Interviewer: The surface this binder covers is a mostly helical face of a bacterial phosphoserine phosphatase RsbU N-terminal domain-containing protein, together with an adjoining loop.

The target sequence is: MEKTGLCYEYVDLLRDYLESPEELDLYNASLLGKEFIRKGIGPEDIIEMHYKSIRKIFEEICPADEKDAFLKSFRILLEVMMAYGMAYKHYLDSVVPGSGR

The starting binder, a minibinder with two helices, is: MEELLELAKEFAKDIKETKRKIAKALSSGSSSEAESEAKKFVKKRKKFKDDAQKLHDEEVKEMDN

Folding the sequences together gives this model.
Amino acid sequence: MEKTGLCYEYVDLLRDYLESPEELDLYNASLLGKEFIRKGIGPEDIIEMHYKSIRKIFEEICPADEKDAFLKSFRILLEVMMAYGMAYKHYLDSVVPGSGR
Amino acid sequence: MEELLELAKEFAKDIKETKRKIAKALSSGSSSEAESEAKKFVKKRKKFKDDAQKLHDEEVKEMDN
């Protein structure tokens, strides 16, 4: 998987969310989830990317409570995974014979 | 924290299993089986959302103390 640009986008999104959680961040997470499925990135790769991104950010910010920061960051992962699942459901609708007859 | 990660891993498995089952159903020409698996996936996605939100809320409450 070639994920250099998407990895930077994921790190930036997580950093922005941890500094100032906003609804726009959740919307951007949903857009990123759709990009992951379009680029053929698997759902397990997204989870691994989340871990790597969080460790990089913790080295930069050095949060006083890593458990709290990790828990807050998990909201972004959930939004990405939910959008990924919805995009996959839409794909299934397009390839299932007899759908929408 | 560990439970939230496990939920995400379980949902990732659900996506992969659904993909495999749908591909098999379509290759055998069974559109009704493919549709059944797609409907099961919708329920799994909703369950994932509900479970993840509940656990996240519980973790936040515990941090108040």

What are your answers based on?

Designer: All the structures and outcomes are model predictions, untested by experiment. Each mutant is made from the running best and compared with it. Mutations are always in the binder, and the residues they touch belong to the target.

Interviewer: H56Y changes a histidine in the second helix. Its contacts are unknown, because the starting design cannot be placed reliably on the target. What is your verdict: a help, a hindrance, or neither for binding?

Designer: A help, as predicted, so this becomes the running best. Tyr56 lies against Leu71 and Arg75. Its larger ring probably covers the leucine and the arginine's hydrocarbon stem better than histidine can.

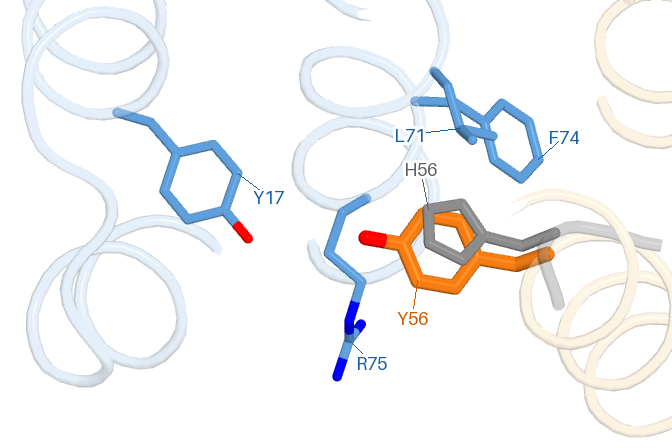
H56Y beside target Leu71, Phe74 and Arg75, with the old side chain in gray, the new one in orange and target residues in blue. Here and below, any dashes link polar atoms that lie close in one sampled model; only those that persist from model to model count as bonds in the text.

Interviewer: L4Y comes with K49M. Leu4, in the first helix, touches Phe74, and Lys49, in the second, touches Met82. Is predicted binding worse or better?

Designer: Worse. The binder no longer has a dependable position. Tyrosine may be too bulky there, or the lost charge may matter; the pair doesn't separate these possibilities.

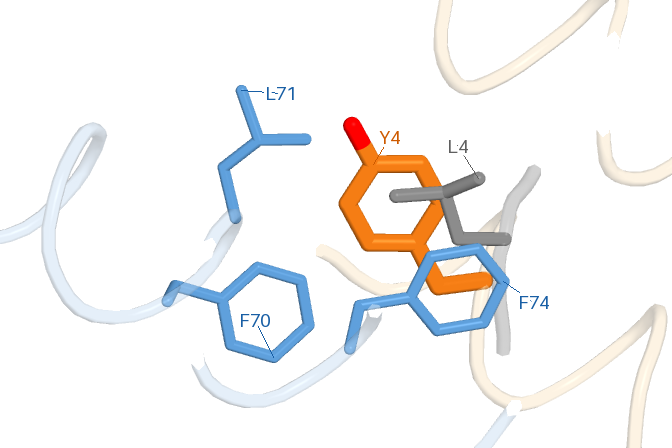
L4Y near target Phe70, Leu71 and Phe74.

Interviewer: Take F48L with Y56Q. Phe48 rests on Leu78, Met81 and Met82, and Tyr56 on Leu71 and Arg75. Tell me whether these mutations affect binding.

Designer: They seem to: predicted binding weakens sharply, and the placement becomes uncertain. Removing both aromatic rings from the second helix probably leaves too little to cover this nonpolar stretch.

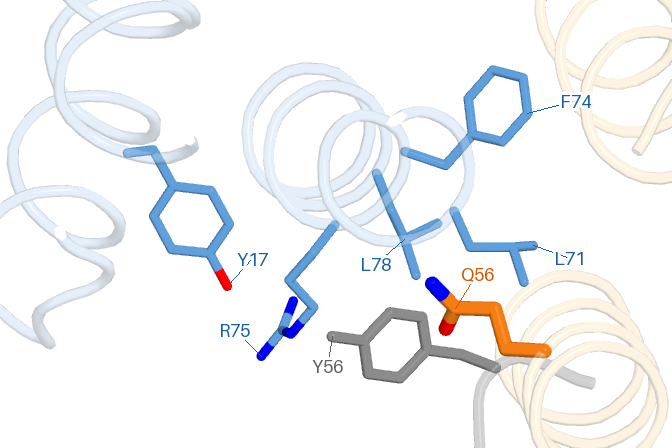
Y56Q near target Leu71, Phe74, Arg75 and Leu78.

Interviewer: L4E and F11I both alter the first helix, where Leu4 meets Phe74 and Phe11 covers Met81 and Gly85. A help, a hindrance, or neither?

Designer: A predicted hindrance, with no reliable arrangement of the complex. Glutamate brings charge to an oily contact, while isoleucine may not reach the space glycine leaves open. Either could be responsible.

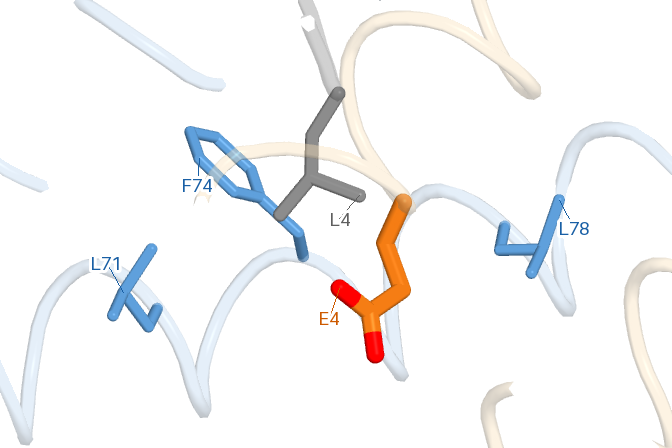
L4E near target Leu71, Phe74 and Leu78.

Interviewer: A8I enlarges a first-helix alanine that touches Ile47. Is binding expected to be worse or better?

Designer: Better, and it joins H56Y in the running best. Ile8 keeps Ile47 and reaches Leu77 and Leu78, apparently filling nonpolar space that alanine leaves empty. The binder's Leu4 and Tyr56 also gain the target's Leu78, and binder Lys16 meets target Pro43.

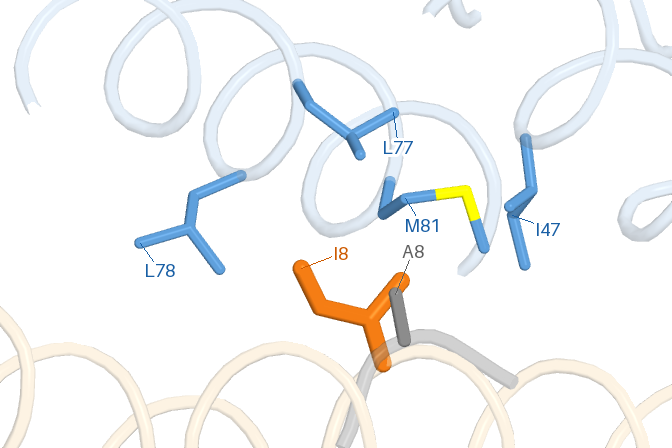
A8I among target Ile47, Leu77, Leu78 and Met81.

Interviewer: F41W changes a second-helix ring nestled among Gly85, Tyr88, Lys89 and Leu92. Tell me whether it affects binding.

Designer: It seems to: modelled binding weakens greatly. Trp41 retains only Gly85. The larger double ring probably cannot settle where phenylalanine fits, so more bulk buys less contact.

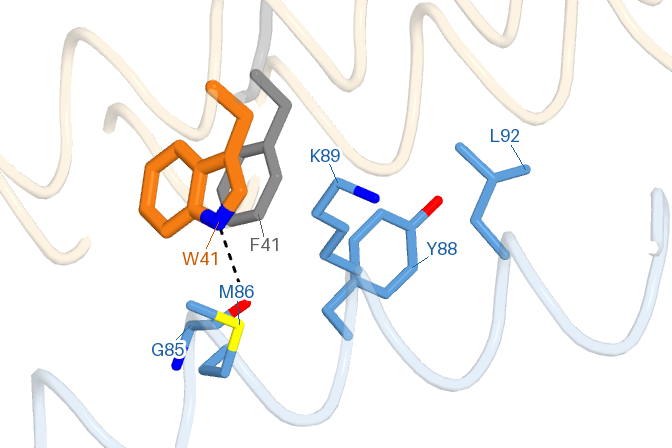
F41W beside target Gly85, Tyr88, Lys89 and Leu92.

Interviewer: Consider K19Y with K39Y. Lys19, in the first helix, leans on Tyr88 and hydrogen-bonds to it through the backbone. Lys39, in the second, just grazes Gly98. Your verdict?

Designer: A large hindrance in the prediction, leaving the binder without a settled position. Lys19 has more contact to lose, so a ring crowding Tyr88 is plausible, but K39Y may contribute.

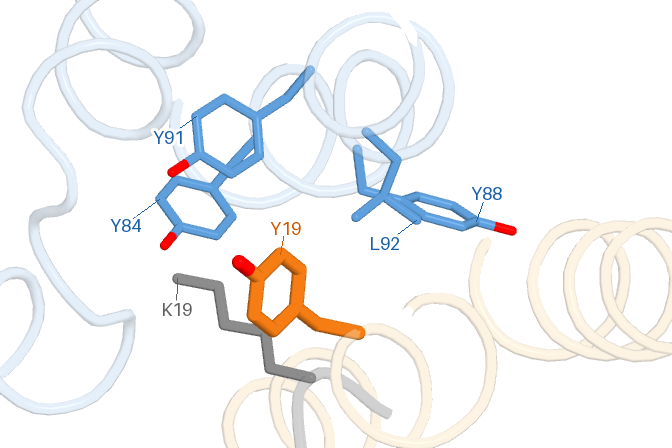
K19Y near target Tyr84, Tyr88, Tyr91 and Leu92.

Interviewer: F48Y is paired with E59Q. Phe48 covers Leu78, Met81 and Met82, while Glu59, further along that helix, touches Leu71. Worse or better?

Designer: Predicted to be much worse. Both new residues keep the same partners, and binder Lys16 loses target Pro43, which hardly explains so large a drop. Burying a hydroxyl among nonpolar side chains could be costly, though the lost charge could matter too.

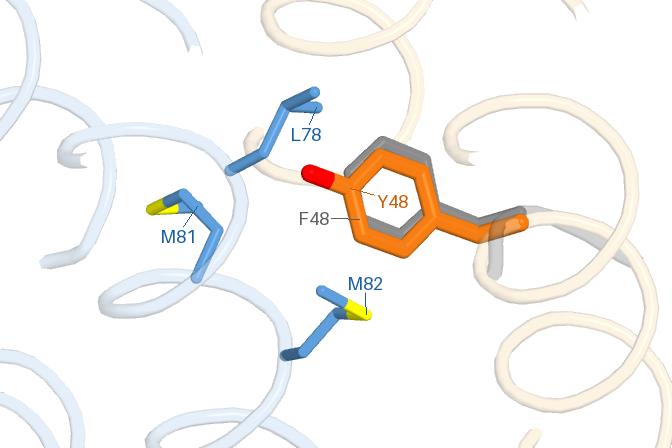
F48Y against target Leu78, Met81 and Met82.

Interviewer: I8L comes with K39L. Ile8 touches Ile47, Leu77 and Leu78, and Lys39 brushes Gly98. Tell me whether binding changes.

Designer: It seems to: computed binding weakens. Leu8 trades Ile47 for Phe74 and Met81, while Leu39 only skims Ser99. Binder Leu4 loses target Leu78, and binder Lys16 loses target Pro43 and Glu44. Leucine's different branching may shift the first helix, although its effect isn't isolated.

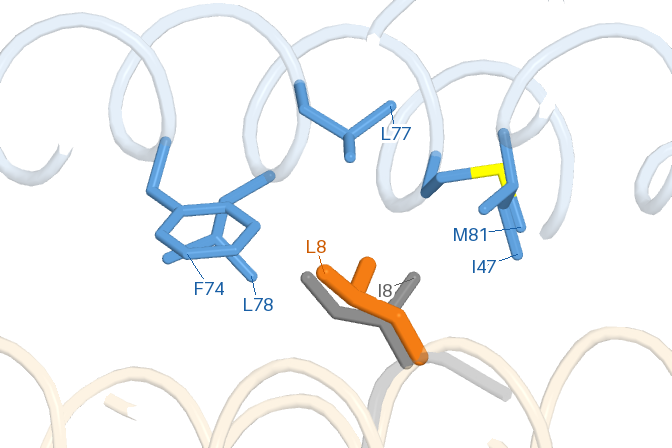
I8L among target Ile47, Phe74, Leu77, Leu78 and Met81.

Interviewer: Now L4M with K9N. Leu4 contacts Phe74 and Leu78, and Lys9 lightly touches Ile47. Do they help, hinder, or do neither?

Designer: They are predicted to hinder considerably. Met4 keeps only Phe74, Asn9 remains marginal beside Ile47, and binder Ala38 loses target Leu92. Methionine may fit less snugly, and asparagine tends to destabilize helices.

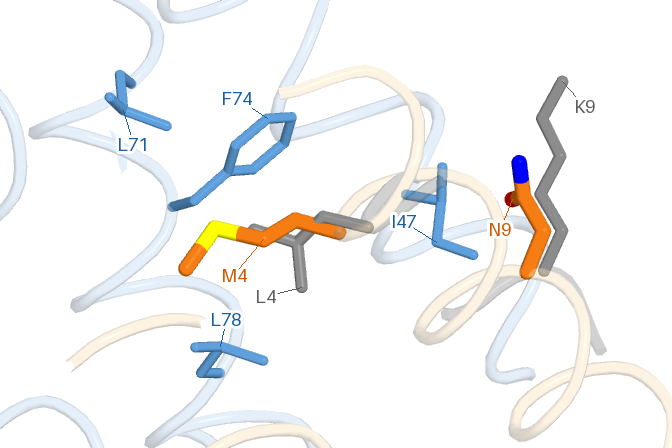
L4M and K9N near target Ile47, Leu71, Phe74 and Leu78.

Interviewer: I15L and K16P are neighbors in the first helix. Ile15 sits against Pro43 and Tyr84, while Lys16 touches Pro43 and forms a salt bridge with Glu44. Is binding worse or better?

Designer: Worse, by prediction. Leu15 adds Tyr88, but Pro16 makes no lasting contact, so the salt bridge goes. Binder Phe11 loses target Met81, binder Thr18 loses target Tyr88, and binder Lys19 loses its hydrogen bond to that tyrosine. Proline distorting the helix is a likely cause.

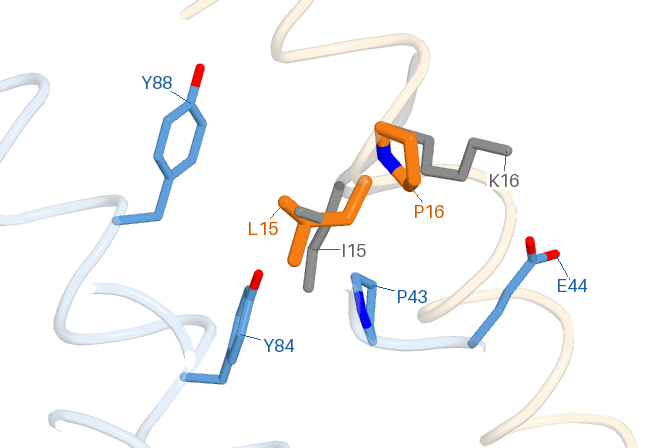
I15L and K16P beside target Pro43, Glu44, Tyr84 and Tyr88.

Interviewer: L5I comes with F48L. Leu5 touches Tyr51 and Phe74, and Phe48 touches Leu78, Met81 and Met82. Tell me whether this pair affects binding.

Designer: It seems to: predicted binding falls steeply, with no trustworthy placement. Both mutants containing F48L fare badly, suggesting that the ring matters, but each carries another mutation.

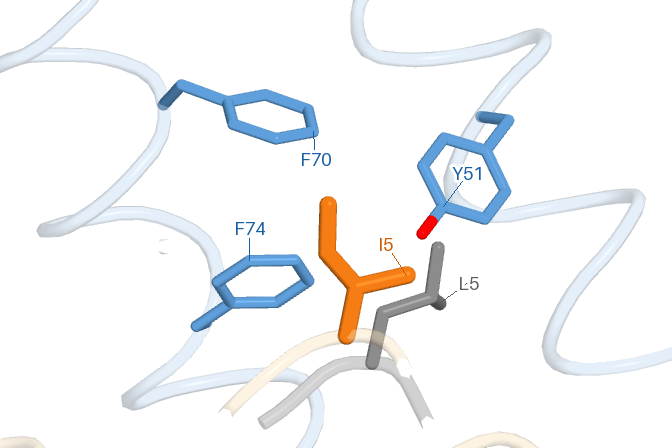
L5I near target Tyr51, Phe70 and Phe74.

Interviewer: What about K19F with E35D? Lys19 has its contact and backbone hydrogen bond with Tyr88, and Glu35, in the second helix, lies against Gly98. Help, hindrance, or neither?

Designer: A major predicted hindrance, and where the binder sits is again unclear. This echoes the mutant containing K19Y, so rings may not suit position 19. The shorter Asp35 might also fall short of the target's loop.

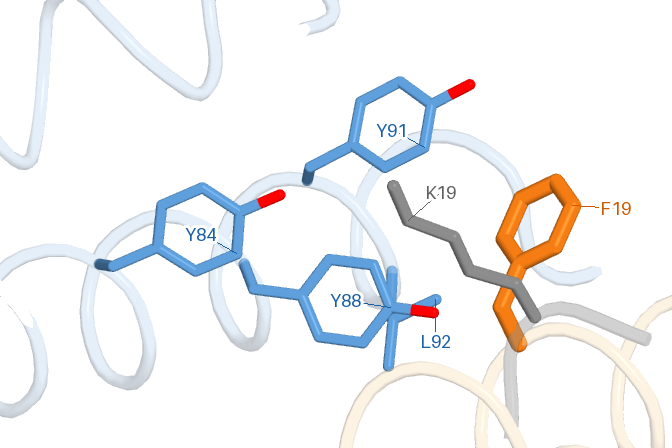
K19F near target Tyr84, Tyr88, Tyr91 and Leu92.

Interviewer: S31D and E35Q lie early in the second helix. Ser31 has no consistent partner, and Glu35 touches Gly98. Is predicted binding worse or better?

Designer: Better, so both enter the running best. Asp31 touches Pro97, while Gln35 rests against Val96 and Pro97 and hydrogen-bonds to the proline's backbone. Glutamine's amide can donate a hydrogen bond, which charged glutamate cannot. That may secure the loop, though the credit belongs to the pair.

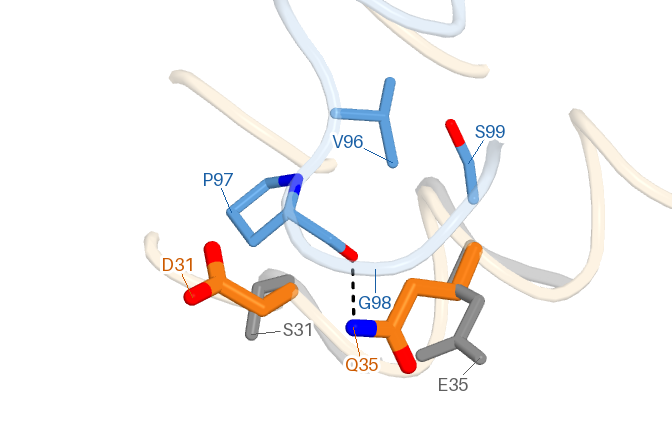
E35Q and S31D beside target Val96, Pro97, Gly98 and Ser99.

Interviewer: Take I8F with F41T. Ile8 now contacts Ile47, Leu77, Leu78 and Met81, and Phe41 contacts Gly85, Tyr88, Lys89 and Leu92. Tell me whether binding is affected.

Designer: It seems so: modelled binding is far weaker. Phe8 swaps Ile47 for Phe74, and Thr41 keeps only Gly85. Contacts shift elsewhere, with binder Ile15 gaining target Tyr88 but binder Lys19 losing its hydrogen bond there. Threonine is probably too small for its site, and Phe8 may be too large.

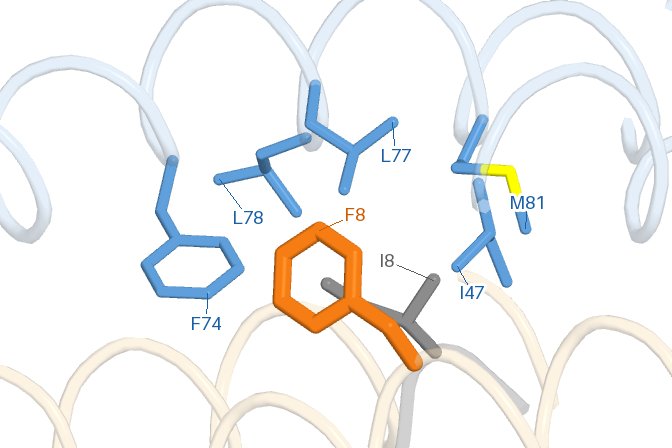
I8F among target Ile47, Phe74, Leu77, Leu78 and Met81.

Interviewer: L5E comes with K19R. Leu5 rests on Tyr51 and Phe74, and Lys19 still touches and hydrogen-bonds to Tyr88. What is your verdict?

Designer: A severe hindrance, as computed. Glu5 keeps Phe74 and hydrogen-bonds to Tyr51, while Arg19 only brushes Tyr84, Tyr88 and the region from Ile37 to Pro43. Among other shifts, binder Phe11 loses target Gly85. The new bond may not repay burying a charge, and arginine seems to find no firm seat.

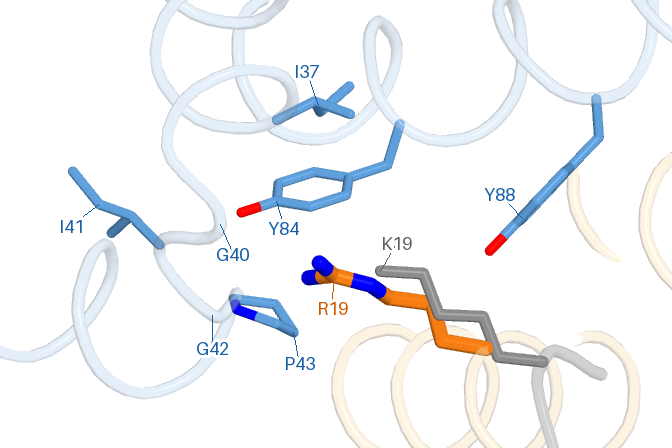
K19R near target Ile37, Pro43, Tyr84 and Tyr88.

Interviewer: Q35I alone replaces the glutamine that touches Val96 and Pro97 and hydrogen-bonds to the latter's backbone. Worse or better?

Designer: Far worse in the model. Ile35 retains only Val96. Its side chain cannot hydrogen-bond, which suggests that nonpolar contact isn't enough at this loop.

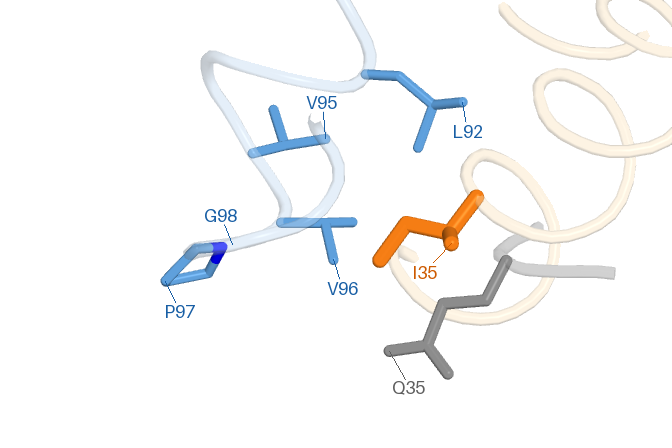
Q35I beside target Val95, Val96, Pro97 and Gly98.

Interviewer: Q35K changes that same glutamine, with its hold on Val96 and Pro97. Tell me whether it affects binding.

Designer: It seems to: predicted binding weakens. Lys35 also keeps only Val96. Lysine can donate hydrogen bonds but makes none to Pro97 here, so glutamine's length and neutral amide probably both matter.

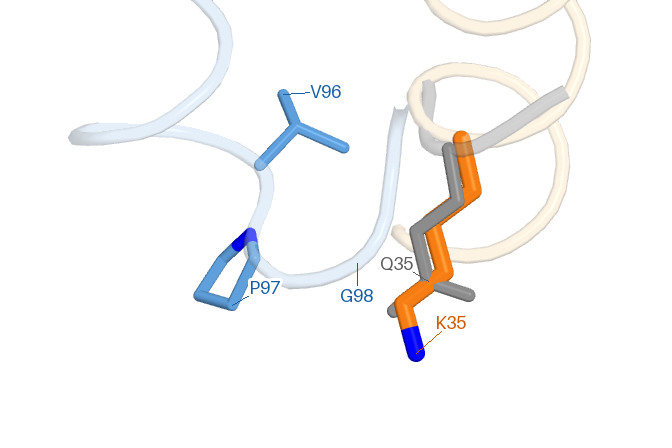
Q35K beside target Val96, Pro97 and Gly98.

Interviewer: Consider K19D with A52G. Lys19 lies against Tyr88 with its backbone hydrogen bond, and Ala52, in the second helix, touches Leu78. A help, a hindrance, or neither?

Designer: A predicted help, and both are carried forward. Asp19 preserves the contact and backbone bond and adds another hydrogen bond to Tyr88, which binder Ile15 now touches too. Gly52 only grazes Leu78. A short hydrogen-bond acceptor may suit Tyr88 better than a ring or a long positive side chain, but A52G's share is unknown.

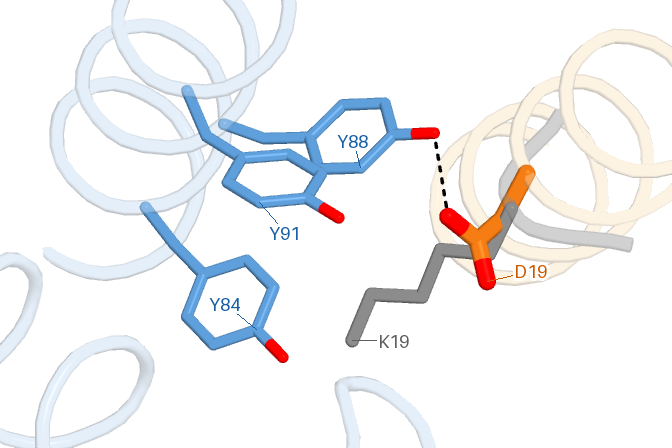
K19D beside target Tyr84, Tyr88 and Tyr91.

Interviewer: Which design is best overall?

Designer: That one, carrying A8I, K19D, S31D, E35Q, A52G and H56Y. It is predicted to bind far better than the start, with a confidently modelled interface.

Its sequence is: MEELLELIKEFAKDIKETDRKIAKALSSGSDSEAQSEAKKFVKKRKKFKDDGQKLYDEEVKEMDN

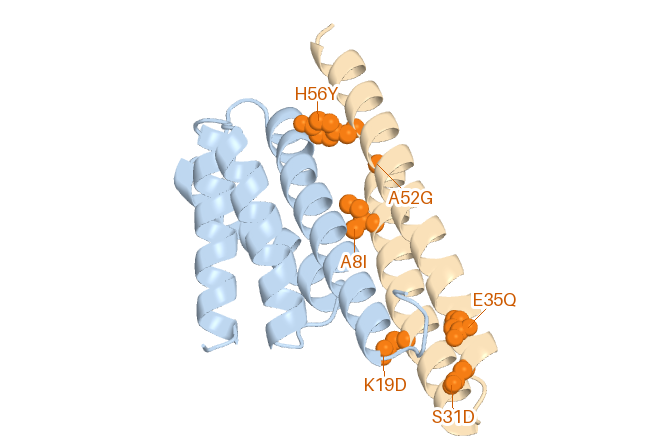
The whole final complex, with the target in pale blue, the binder in pale orange and side chains that differ from the start as orange spheres.

Interviewer: What does this target want from a binder?

Designer: The predictions favor closely fitted nonpolar side chains along its helical face. On the binder's first helix, that means Leu4 and Leu5 against target Phe74, Ile8 between target Ile47 and Leu78, and Phe11 over target Met81 and Gly85. On the second, they favor rings: Phe41 by target Tyr88 and Leu92, Phe48 over target Leu78, Met81 and Met82, and Tyr56 against target Leu71 and Arg75.

Around that core they favor specific polar links: binder Lys16 to target Glu44, binder Asp19 to target Tyr88, and binder Gln35 to the backbone of target Pro97.

The clearest things to avoid in the binder are tryptophan at 41 and isoleucine or lysine at 35. Paired mutations also argue, less firmly, against charge at 4 or 5, leucine or phenylalanine at 8, proline at 16, rings or arginine at 19, threonine at 41, and leucine or tyrosine at 48.